# Antibody swaps against a Chloroflexota response regulator

The target, a response regulator from Chloroflexota (possibly one domain of it): MADAIMIVDDDRDFRTTLHEISQDEGWGVVSTEDGYQAIQLASMSPFDLVFMDIRMPGIDGVETFLKIKETLPECMVVMMTGHADQSLIKKALREGAITCLRKPVSIEQVLEIASKALPQR

The starting antibody Fv, numbered sequentially along each chain: VH: EVQLQQSGPELVRPGASMKISCKASGYDFPFFFMNWVKQSHGKNLEWIGLIHVNNSLKSYNQKFKGKATLTVDKSSSTAYMELLSLTSEDSAVYYCARFHQFSDDDDSDDYWGQGTTLTVSS VL: QAVVTQESALTTSPGETVTLTCRSSTGTVTDGNDVNWVQEKPDHLFTGLIGGTSERLPGVPARFSGSLIGDKAALTITGAQTEDEAIYFCALMPLLDTVFGGGTKLTVL

Computed backbone of the complex, before any changes:
Amino acid sequence: MADAIMIVDDDRDFRTTLHEISQDEGWGVVSTEDGYQAIQLASMSPFDLVFMDIRMPGIDGVETFLKIKETLPECMVVMMTGHADQSLIKKALREGAITCLRKPVSIEQVLEIASKALPQR
Amino acid sequence: EVQLQQSGPELVRPGASMKISCKASGYDFPFFFMNWVKQSHGKNLEWIGLIHVNNSLKSYNQKFKGKATLTVDKSSSTAYMELLSLTSEDSAVYYCARFHQFSDDDDSDDYWGQGTTLTVSS
Amino acid sequence: QAVVTQESALTTSPGETVTLTCRSSTGTVTDGNDVNWVQEKPDHLFTGLIGGTSERLPGVPARFSGSLIGDKAALTITGAQTEDEAIYFCALMPLLDTVFGGGTKLTVL
């Protein structure tokens, strides 16, 4: 039983740490740096929870979320944002993102959301 | 205009269970958390928990785990809180509320239901 | 687990500036979206005043402001009016959680 989490963020240390903790919790984690690749991954495998950088080169996190929702309408998305992204934050929330976390995102924040978002039996 | 309409007051016997409804209207359902709050003795507020209307993500105050169960019916825009194994200590006014969740400039606001009075008597 | 502490009661006069505080047992109150302020008037009438620690909600008079002062959150009423007599709650809002303070009864004489 492995719940599927996708991380869309280019911070290698964050991804490495999350993979280690996710193994201890029994979660499956896939990560990518790229919104287009995130869309492709979502079309190939189900994911229950996505942590998404709101601002990325090429395609922003909100547009990426909208595309993922077309194939995974039940997927829960949490945005990760820097400063001054108010219009993207509003759009993300109106489109159904659970919440937005201000970067730097701590591992404790990820664990808190995942423990409540993923099935526990 | 945003409105949270709660079910009416209840008088129940100890040991029973009861469910309070909260019907939401006037905003783009279902992309916000619904919160539930207990007010004891007309004064103290205690947060019971929250539920995300669209995906049913839940978080409870530890004090109310096992006492309260939160659900939503997306098709009727209605949130529910069920209280179990009632005692006189559960007599209170209960509110649903949508709190301000994020800093922004639009017309997002706090919205509170009118409250549901629960009296548990022997 | 956090306990949120407010003054139990404060008295002020019309035209005066009064500051209500909100302190957490777990340490310093942080900035961002961590603190909301709500006014309760008779018959369970709740009105949100401040969200995100300092953002005045729609329709709230300009005399209300929210801030951080030292290790506490604060609600300041600049030029208090008699209709400001009410109970004021702060709520600390950590991730997927909310903790209310005990409320401050403000009397305006």

All structures and binding effects here come from computer prediction, not measurement.

1. What does swapping light glycine 32 to tyrosine do to binding? It is predicted to weaken it. Light Gly32, in CDR-L1, has no steady contact with the target, and the mutant cannot be placed reliably, so contacts do not explain the loss. The starting design remains the running best.

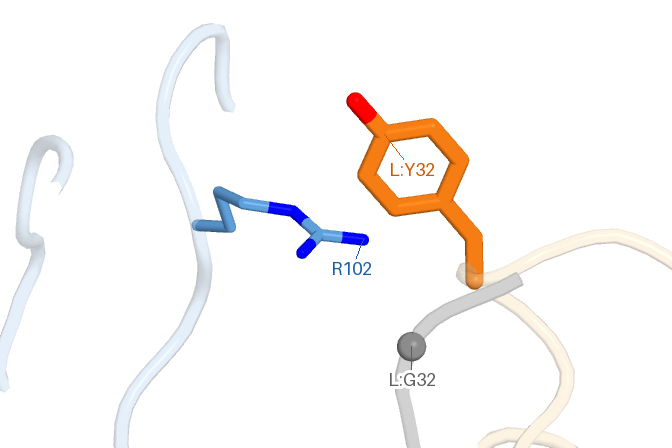
Light glycine 32 to tyrosine is overlaid on the earlier pose near target Arg102, with the old residue gray, the new one orange and the target blue. Throughout, dashed lines are the polar contacts of just the one model drawn; the text follows the consensus of the predictions, so the two can differ.

2. How would you rate light leucine 95 to tyrosine for affinity? Negative, the prediction says. Light Leu95, in CDR-L3, rests against Gln109, Glu112 and Ile113 on a target helix. The mutant's pose is uncertain, but a rigid ring with a polar tip may fit there less well than leucine. Leucine stays.

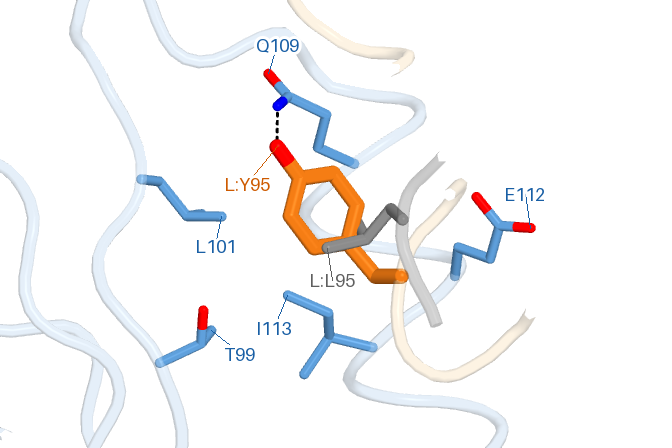
Light leucine 95 to tyrosine is shown with target Gln109, Glu112 and Ile113.

3. Is heavy aspartate 104 to asparagine likely to strengthen binding? No, it is expected to weaken it. Heavy Asp104, in CDR-H3, only grazes target Gln86, and the mutant finds no dependable pose. Removing the charge while keeping a small polar side chain apparently does not help, and the swap is dropped.

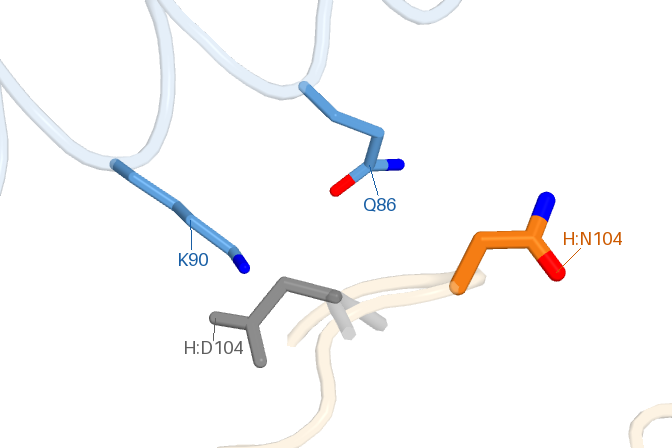
Heavy aspartate 104 to asparagine is shown with target Gln86 and Lys90.

4. What do heavy lysine 58 to glutamate, heavy aspartate 104 to histidine and light aspartate 31 to tryptophan do together? They weaken predicted binding. Originally, heavy Lys58 brushes target Lys116, heavy Asp104 brushes target Gln86, and light Asp31 has no lasting contact. With an uncertain mutant pose, no single swap can be blamed. None is kept.

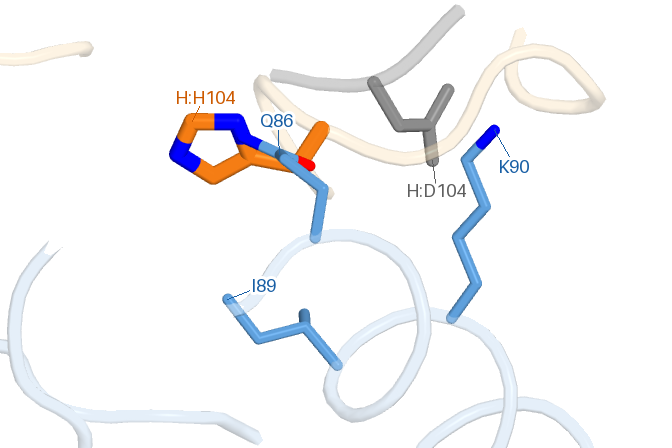
Heavy aspartate 104 to histidine is overlaid on the earlier pose beside target Gln86, Ile89 and Lys90.

5. Is heavy leucine 57 to glutamine positive, negative or null for affinity? Negative, as modelled. Heavy Leu57, in CDR-H2, lies on a hydrophobic patch of target Met76, Ile98 and Ala117. The mutant has no clear pose, plausibly because a polar amide is costly to bury there. Leucine stays.

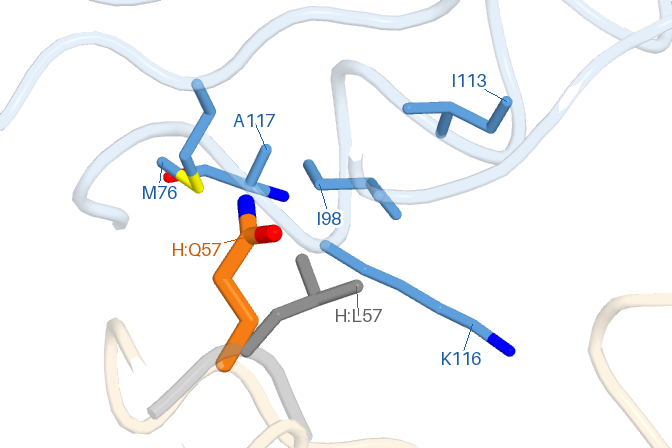
Heavy leucine 57 to glutamine is overlaid on the earlier pose near target Met76, Ile98 and Ala117.

6. Is heavy aspartate 104 to phenylalanine likely to strengthen binding? Yes, by prediction. Where aspartate only skims target Gln86, heavy Phe104 makes a backbone hydrogen bond to it and packs against target Ile89, Cys100 and Arg102. The ring seems to cover a largely nonpolar surface between helix and strand, which aspartate and asparagine suit poorly. This mutant becomes the running best.

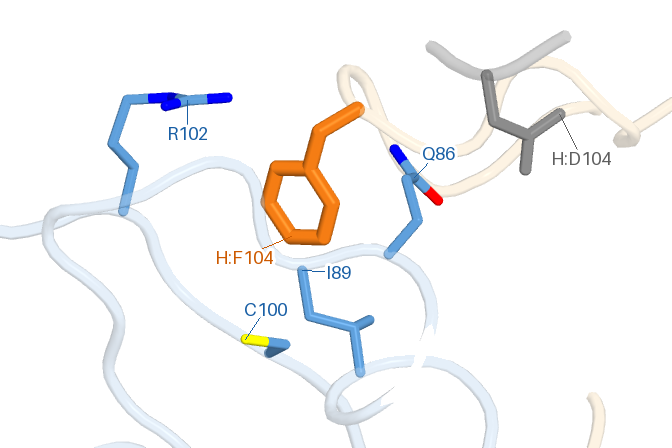
Heavy aspartate 104 to phenylalanine is shown in the new pose with target Gln86, Ile89, Cys100 and Arg102.

7. What does heavy serine 59 to alanine do to binding? It sharply weakens predicted binding. Heavy Ser59, in CDR-H2, sits against target Lys116, and the mutant cannot be placed with confidence. Alanine lacks only the hydroxyl, so that group probably matters. It can hydrogen-bond to target Lys116, as in the starting design, though the running best shows only packing. Serine stays.

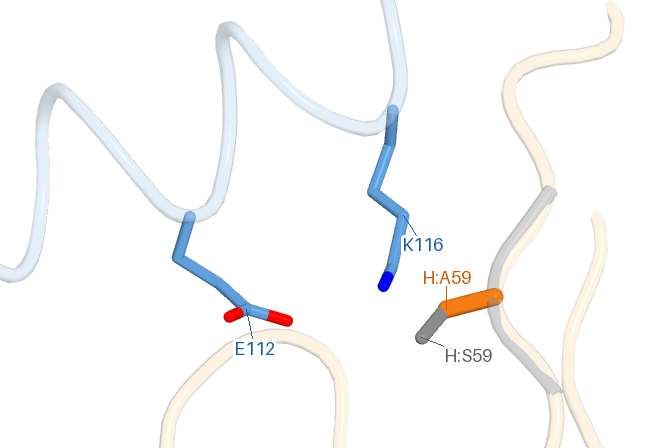
Heavy serine 59 to alanine is overlaid on the earlier pose near target Glu112 and Lys116.

8. How would you rate heavy phenylalanine 31 to leucine, heavy serine 59 to glutamine and light leucine 96 to valine together? Strongly negative for computed affinity. All three alter working contacts: heavy Phe31 with target Arg94, heavy Ser59 with target Lys116, and light Leu96 with target Ile113 and Lys116. No reliable pose emerges. Losing serine could be enough, but the effects cannot be separated, and the mutant is discarded.

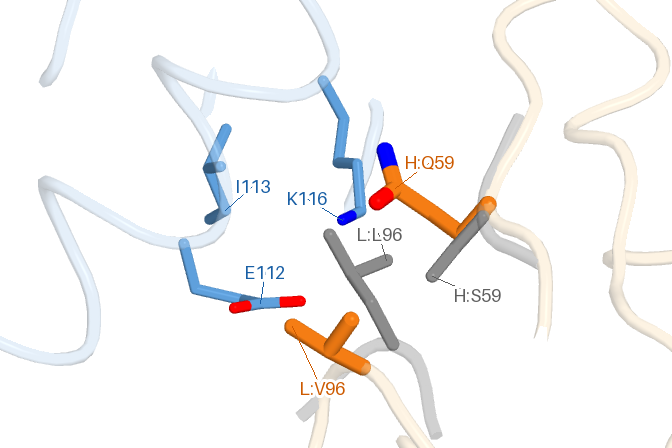
Light leucine 96 to valine and heavy serine 59 to glutamine are overlaid on the earlier pose near target Glu112, Ile113 and Lys116.

9. Are heavy phenylalanine 29 to serine, proline 30 to threonine and aspartate 105 to leucine likely to strengthen binding? Yes, the prediction improves. Heavy positions 29 and 30, in CDR-H1, have no steady target contact before or after. Heavy Asp105 only brushes target Lys90, whereas Leu105 lies along Gln86, Ile89 and Lys90 of that helix. Heavy Phe32 gains target Leu93, while heavy Phe31 loses target Arg94 and heavy Phe33 loses target Ile98. The leucine's nonpolar packing is a plausible cause, though it is not tested alone. All three swaps enter the running best.

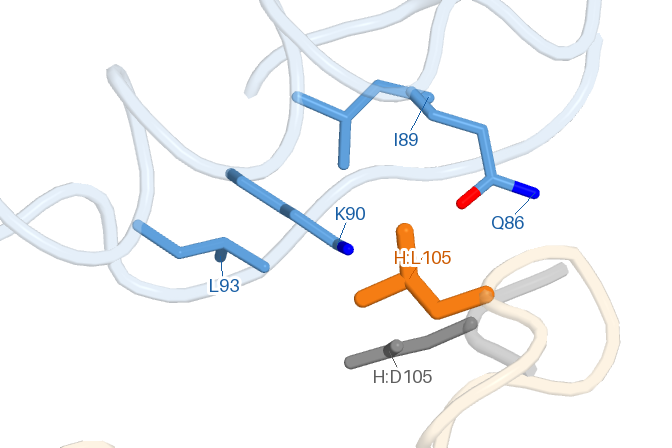
Heavy aspartate 105 to leucine is shown with target Gln86, Ile89, Lys90 and Leu93.

10. What does heavy phenylalanine 102 to valine do to binding? It is computed to weaken it. Heavy Phe102, in CDR-H3, packs against target Leu93 and Thr99, while valine holds no steady contact. The pose shifts: heavy Phe104 leaves target Gln86, Ile89 and Cys100 for Thr99, and heavy Leu105 picks up target Leu101 and Arg102. In this version of the loop, the ring at heavy 102 may help position its neighbors. The running best is unchanged.

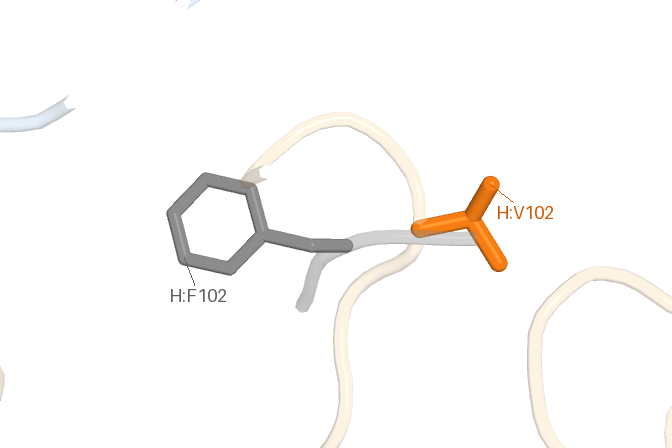
Heavy phenylalanine 102 to valine is shown in the new pose, with no target residue near enough to draw.

11. Are heavy asparagine 55 to serine, histidine 100 to proline and aspartate 106 to glutamate positive, negative or null together? Positive for predicted affinity. Heavy Ser55 settles against target Met76, which asparagine only grazes. Heavy Glu106 packs against target Gln86 and makes a backbone hydrogen bond to it, where aspartate hardly makes contact. Heavy position 100 stays off the target, though proline may reshape CDR-H3. Heavy Asn54 gains target Gly96, heavy Leu105 loses target Ile89, and heavy Phe102 loses target Leu93 and Thr99. The credit belongs to the set, which gives the new running best.

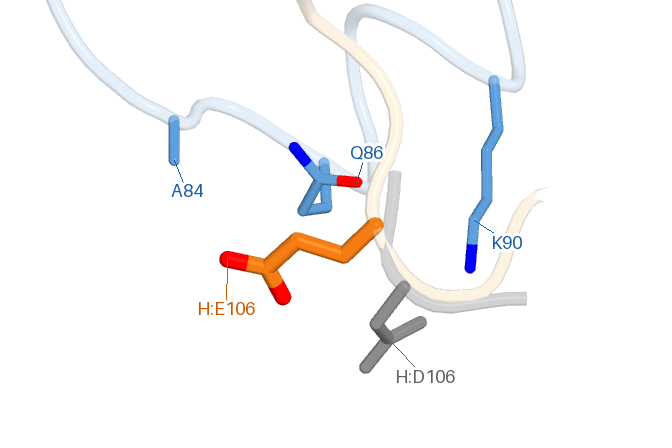
Heavy aspartate 106 to glutamate is shown with target Ala84, Gln86 and Lys90.

12. Is heavy phenylalanine 102 to valine likely to strengthen binding in this background? Yes, it is predicted to. Heavy Phe102 now has no steady contact to lose, and valine fits against target Leu93. Heavy Gln101 also reaches that leucine, and heavy Phe31 gains target Glu95 and Gly96. Heavy His52 loses a hydrogen bond to the target's Ile98 backbone, and heavy Asn54 leaves target Gly96. The contrast with mutant 10 suggests that the preferred size here depends on the surrounding loop. Valine joins the running best.

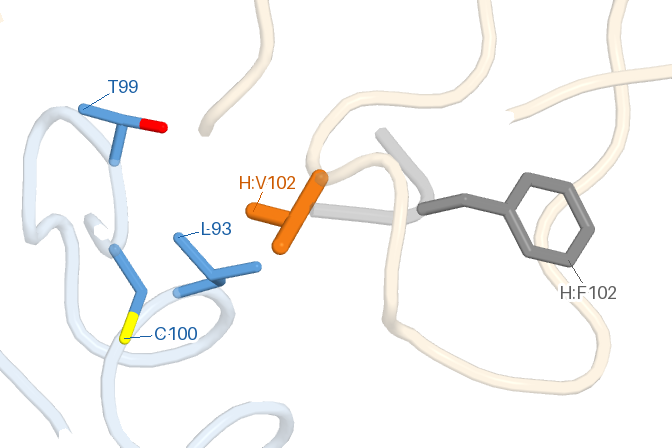
Heavy phenylalanine 102 to valine is shown in the new pose with target Leu93, Thr99 and Cys100.

13. What do heavy phenylalanine 32 to proline, methionine 34 to serine and lysine 58 to threonine do to binding? Nothing notable; predicted binding holds steady. Heavy position 32 goes from no steady contact to brushing target Leu93, Ala97 and Ile98. Heavy position 34 stays off the target, and 58 still grazes target Lys116. Heavy Phe31 loses target Arg94, Glu95 and Gly96, but heavy Ser29 and Thr30 take up Arg94, and Thr30 also reaches target Lys90. The trade appears even, and the running best stands.

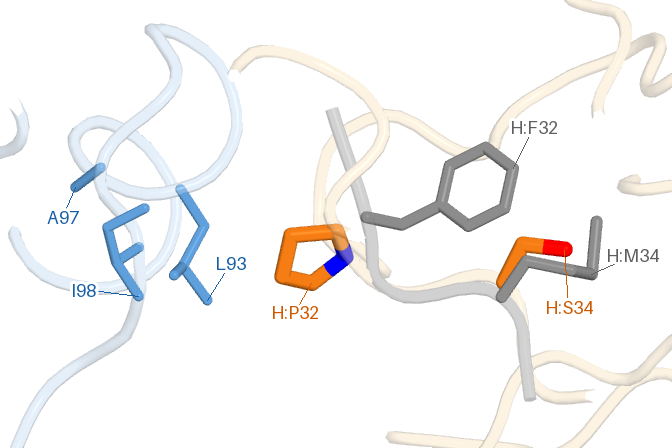
Heavy phenylalanine 32 to proline and methionine 34 to serine are shown with target Leu93, Ala97 and Ile98.

14. How would you rate heavy phenylalanine 33 to tyrosine, light aspartate 97 to serine and light threonine 98 to arginine together? Negative, according to the prediction. Heavy position 33 exchanges packing on target Ile98 for a hydrogen bond to its backbone. In CDR-L3, previously idle position 97 now skims target Glu112, while 98 stays clear. Light Leu96 gains a backbone hydrogen bond to target Glu112, but light Leu95 loses that residue and heavy Phe31 loses target Glu95. The new bonds may not repay the lost packing. None of the swaps is kept.

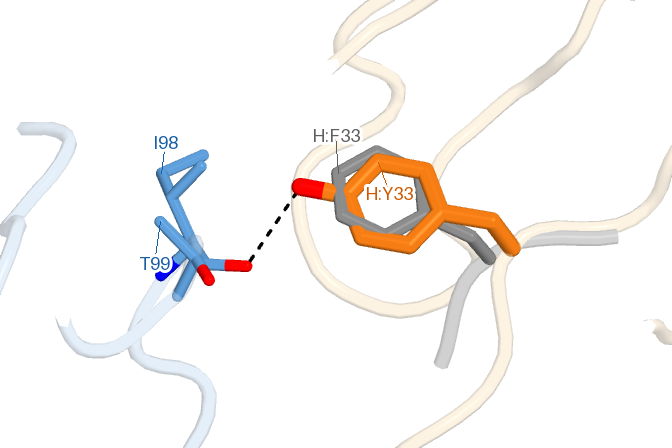
Heavy phenylalanine 33 to tyrosine is shown with target Ile98 and Thr99.

15. Are heavy threonine 30 to glutamate, leucine 57 to isoleucine and phenylalanine 104 to tryptophan likely to strengthen binding? No, modelled binding weakens. Heavy position 30 loses its faint touch on target Arg94. Heavy Ile57 keeps target Met76, Ile98 and Ala117 but misses Lys116. Heavy Trp104 keeps target Ile89, Cys100 and Arg102 and adds Ala84, yet loses Thr81, Leu101 and the hydrogen bond to Gln86. The larger ring may sit less well, though any of the swaps could be responsible. The mutant is set aside.

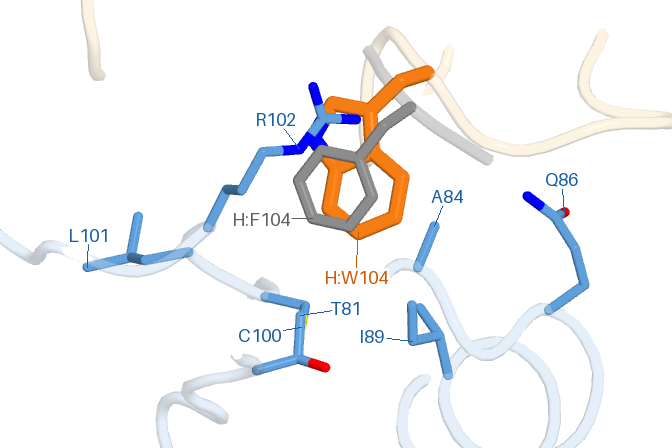
Heavy phenylalanine 104 to tryptophan is shown with target Thr81, Ala84, Gln86, Ile89, Cys100, Leu101 and Arg102.

16. What do heavy threonine 30 to tyrosine, phenylalanine 33 to isoleucine and serine 59 to arginine do to binding? They greatly weaken it in the prediction. Heavy Tyr30 loses threonine's slight contact with target Arg94, and heavy Ile33 only grazes target Ile98, which the ring packs against. Heavy Arg59 hydrogen-bonds to the backbone of target Lys116, replacing serine's packing. The pose shifts, taking heavy Phe31 off target Arg94, Glu95 and Gly96, while heavy Phe32 meets target Leu93 and Arg94 and heavy His52 bonds to the Leu93 backbone. The cause is not isolated, but every mutant lacking heavy Ser59 fares much worse. These swaps are dropped.

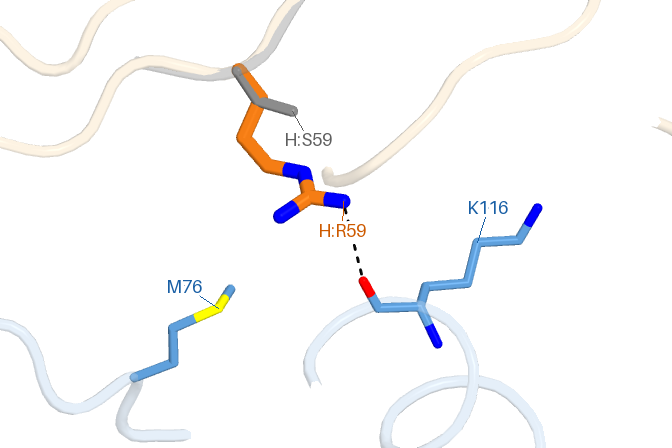
Heavy serine 59 to arginine is shown in the new pose with target Met76 and Lys116.

The best design overall is mutant 12, carrying the heavy-chain swaps from mutants 6, 9, 11 and 12. It has a confidently modelled interface and is predicted to bind far better than the start.

Its sequence is: VH: EVQLQQSGPELVRPGASMKISCKASGYDSTFFFMNWVKQSHGKNLEWIGLIHVNSSLKSYNQKFKGKATLTVDKSSSTAYMELLSLTSEDSAVYYCARFPQVSFLEDSDDYWGQGTTLTVSS VL: QAVVTQESALTTSPGETVTLTCRSSTGTVTDGNDVNWVQEKPDHLFTGLIGGTSERLPGVPARFSGSLIGDKAALTITGAQTEDEAIYFCALMPLLDTVFGGGTKLTVL

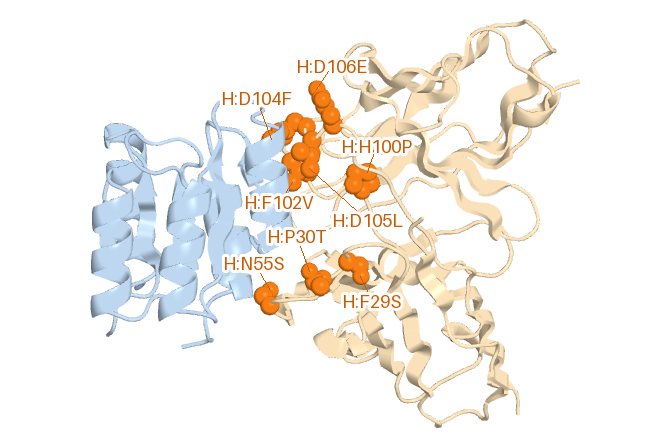
The final complex shows the target in pale blue, the antibody in pale orange and the side chains changed from the start as orange spheres.

The predictions favor nonpolar packing from CDR-H3. Phenylalanine at heavy 104 covers target Thr81, Ile89 and Cys100 through Arg102, with heavy Leu105 along the neighboring helix and heavy Glu106 at target Gln86. Heavy Gln101 and Val102 meet target Leu93, although valine is favored only after the swaps of mutant 11.

Elsewhere, they favor keeping leucine at heavy 57 on target Met76, Ile98 and Ala117, serine at heavy 59 beside target Lys116, and leucines at light 95 and 96 around target Ile113. Heavy Phe33 and His52 cover target Ile98, heavy Ser55 meets target Met76, and heavy Phe31 lies on target Arg94 through Gly96, a contact that seems replaceable.

They disfavor small polar residues at heavy 104, glutamine at heavy 57, tyrosine at light 95 and, most strongly, replacing heavy Ser59. Trading established packing for new hydrogen bonds brings no predicted gain in these mutants.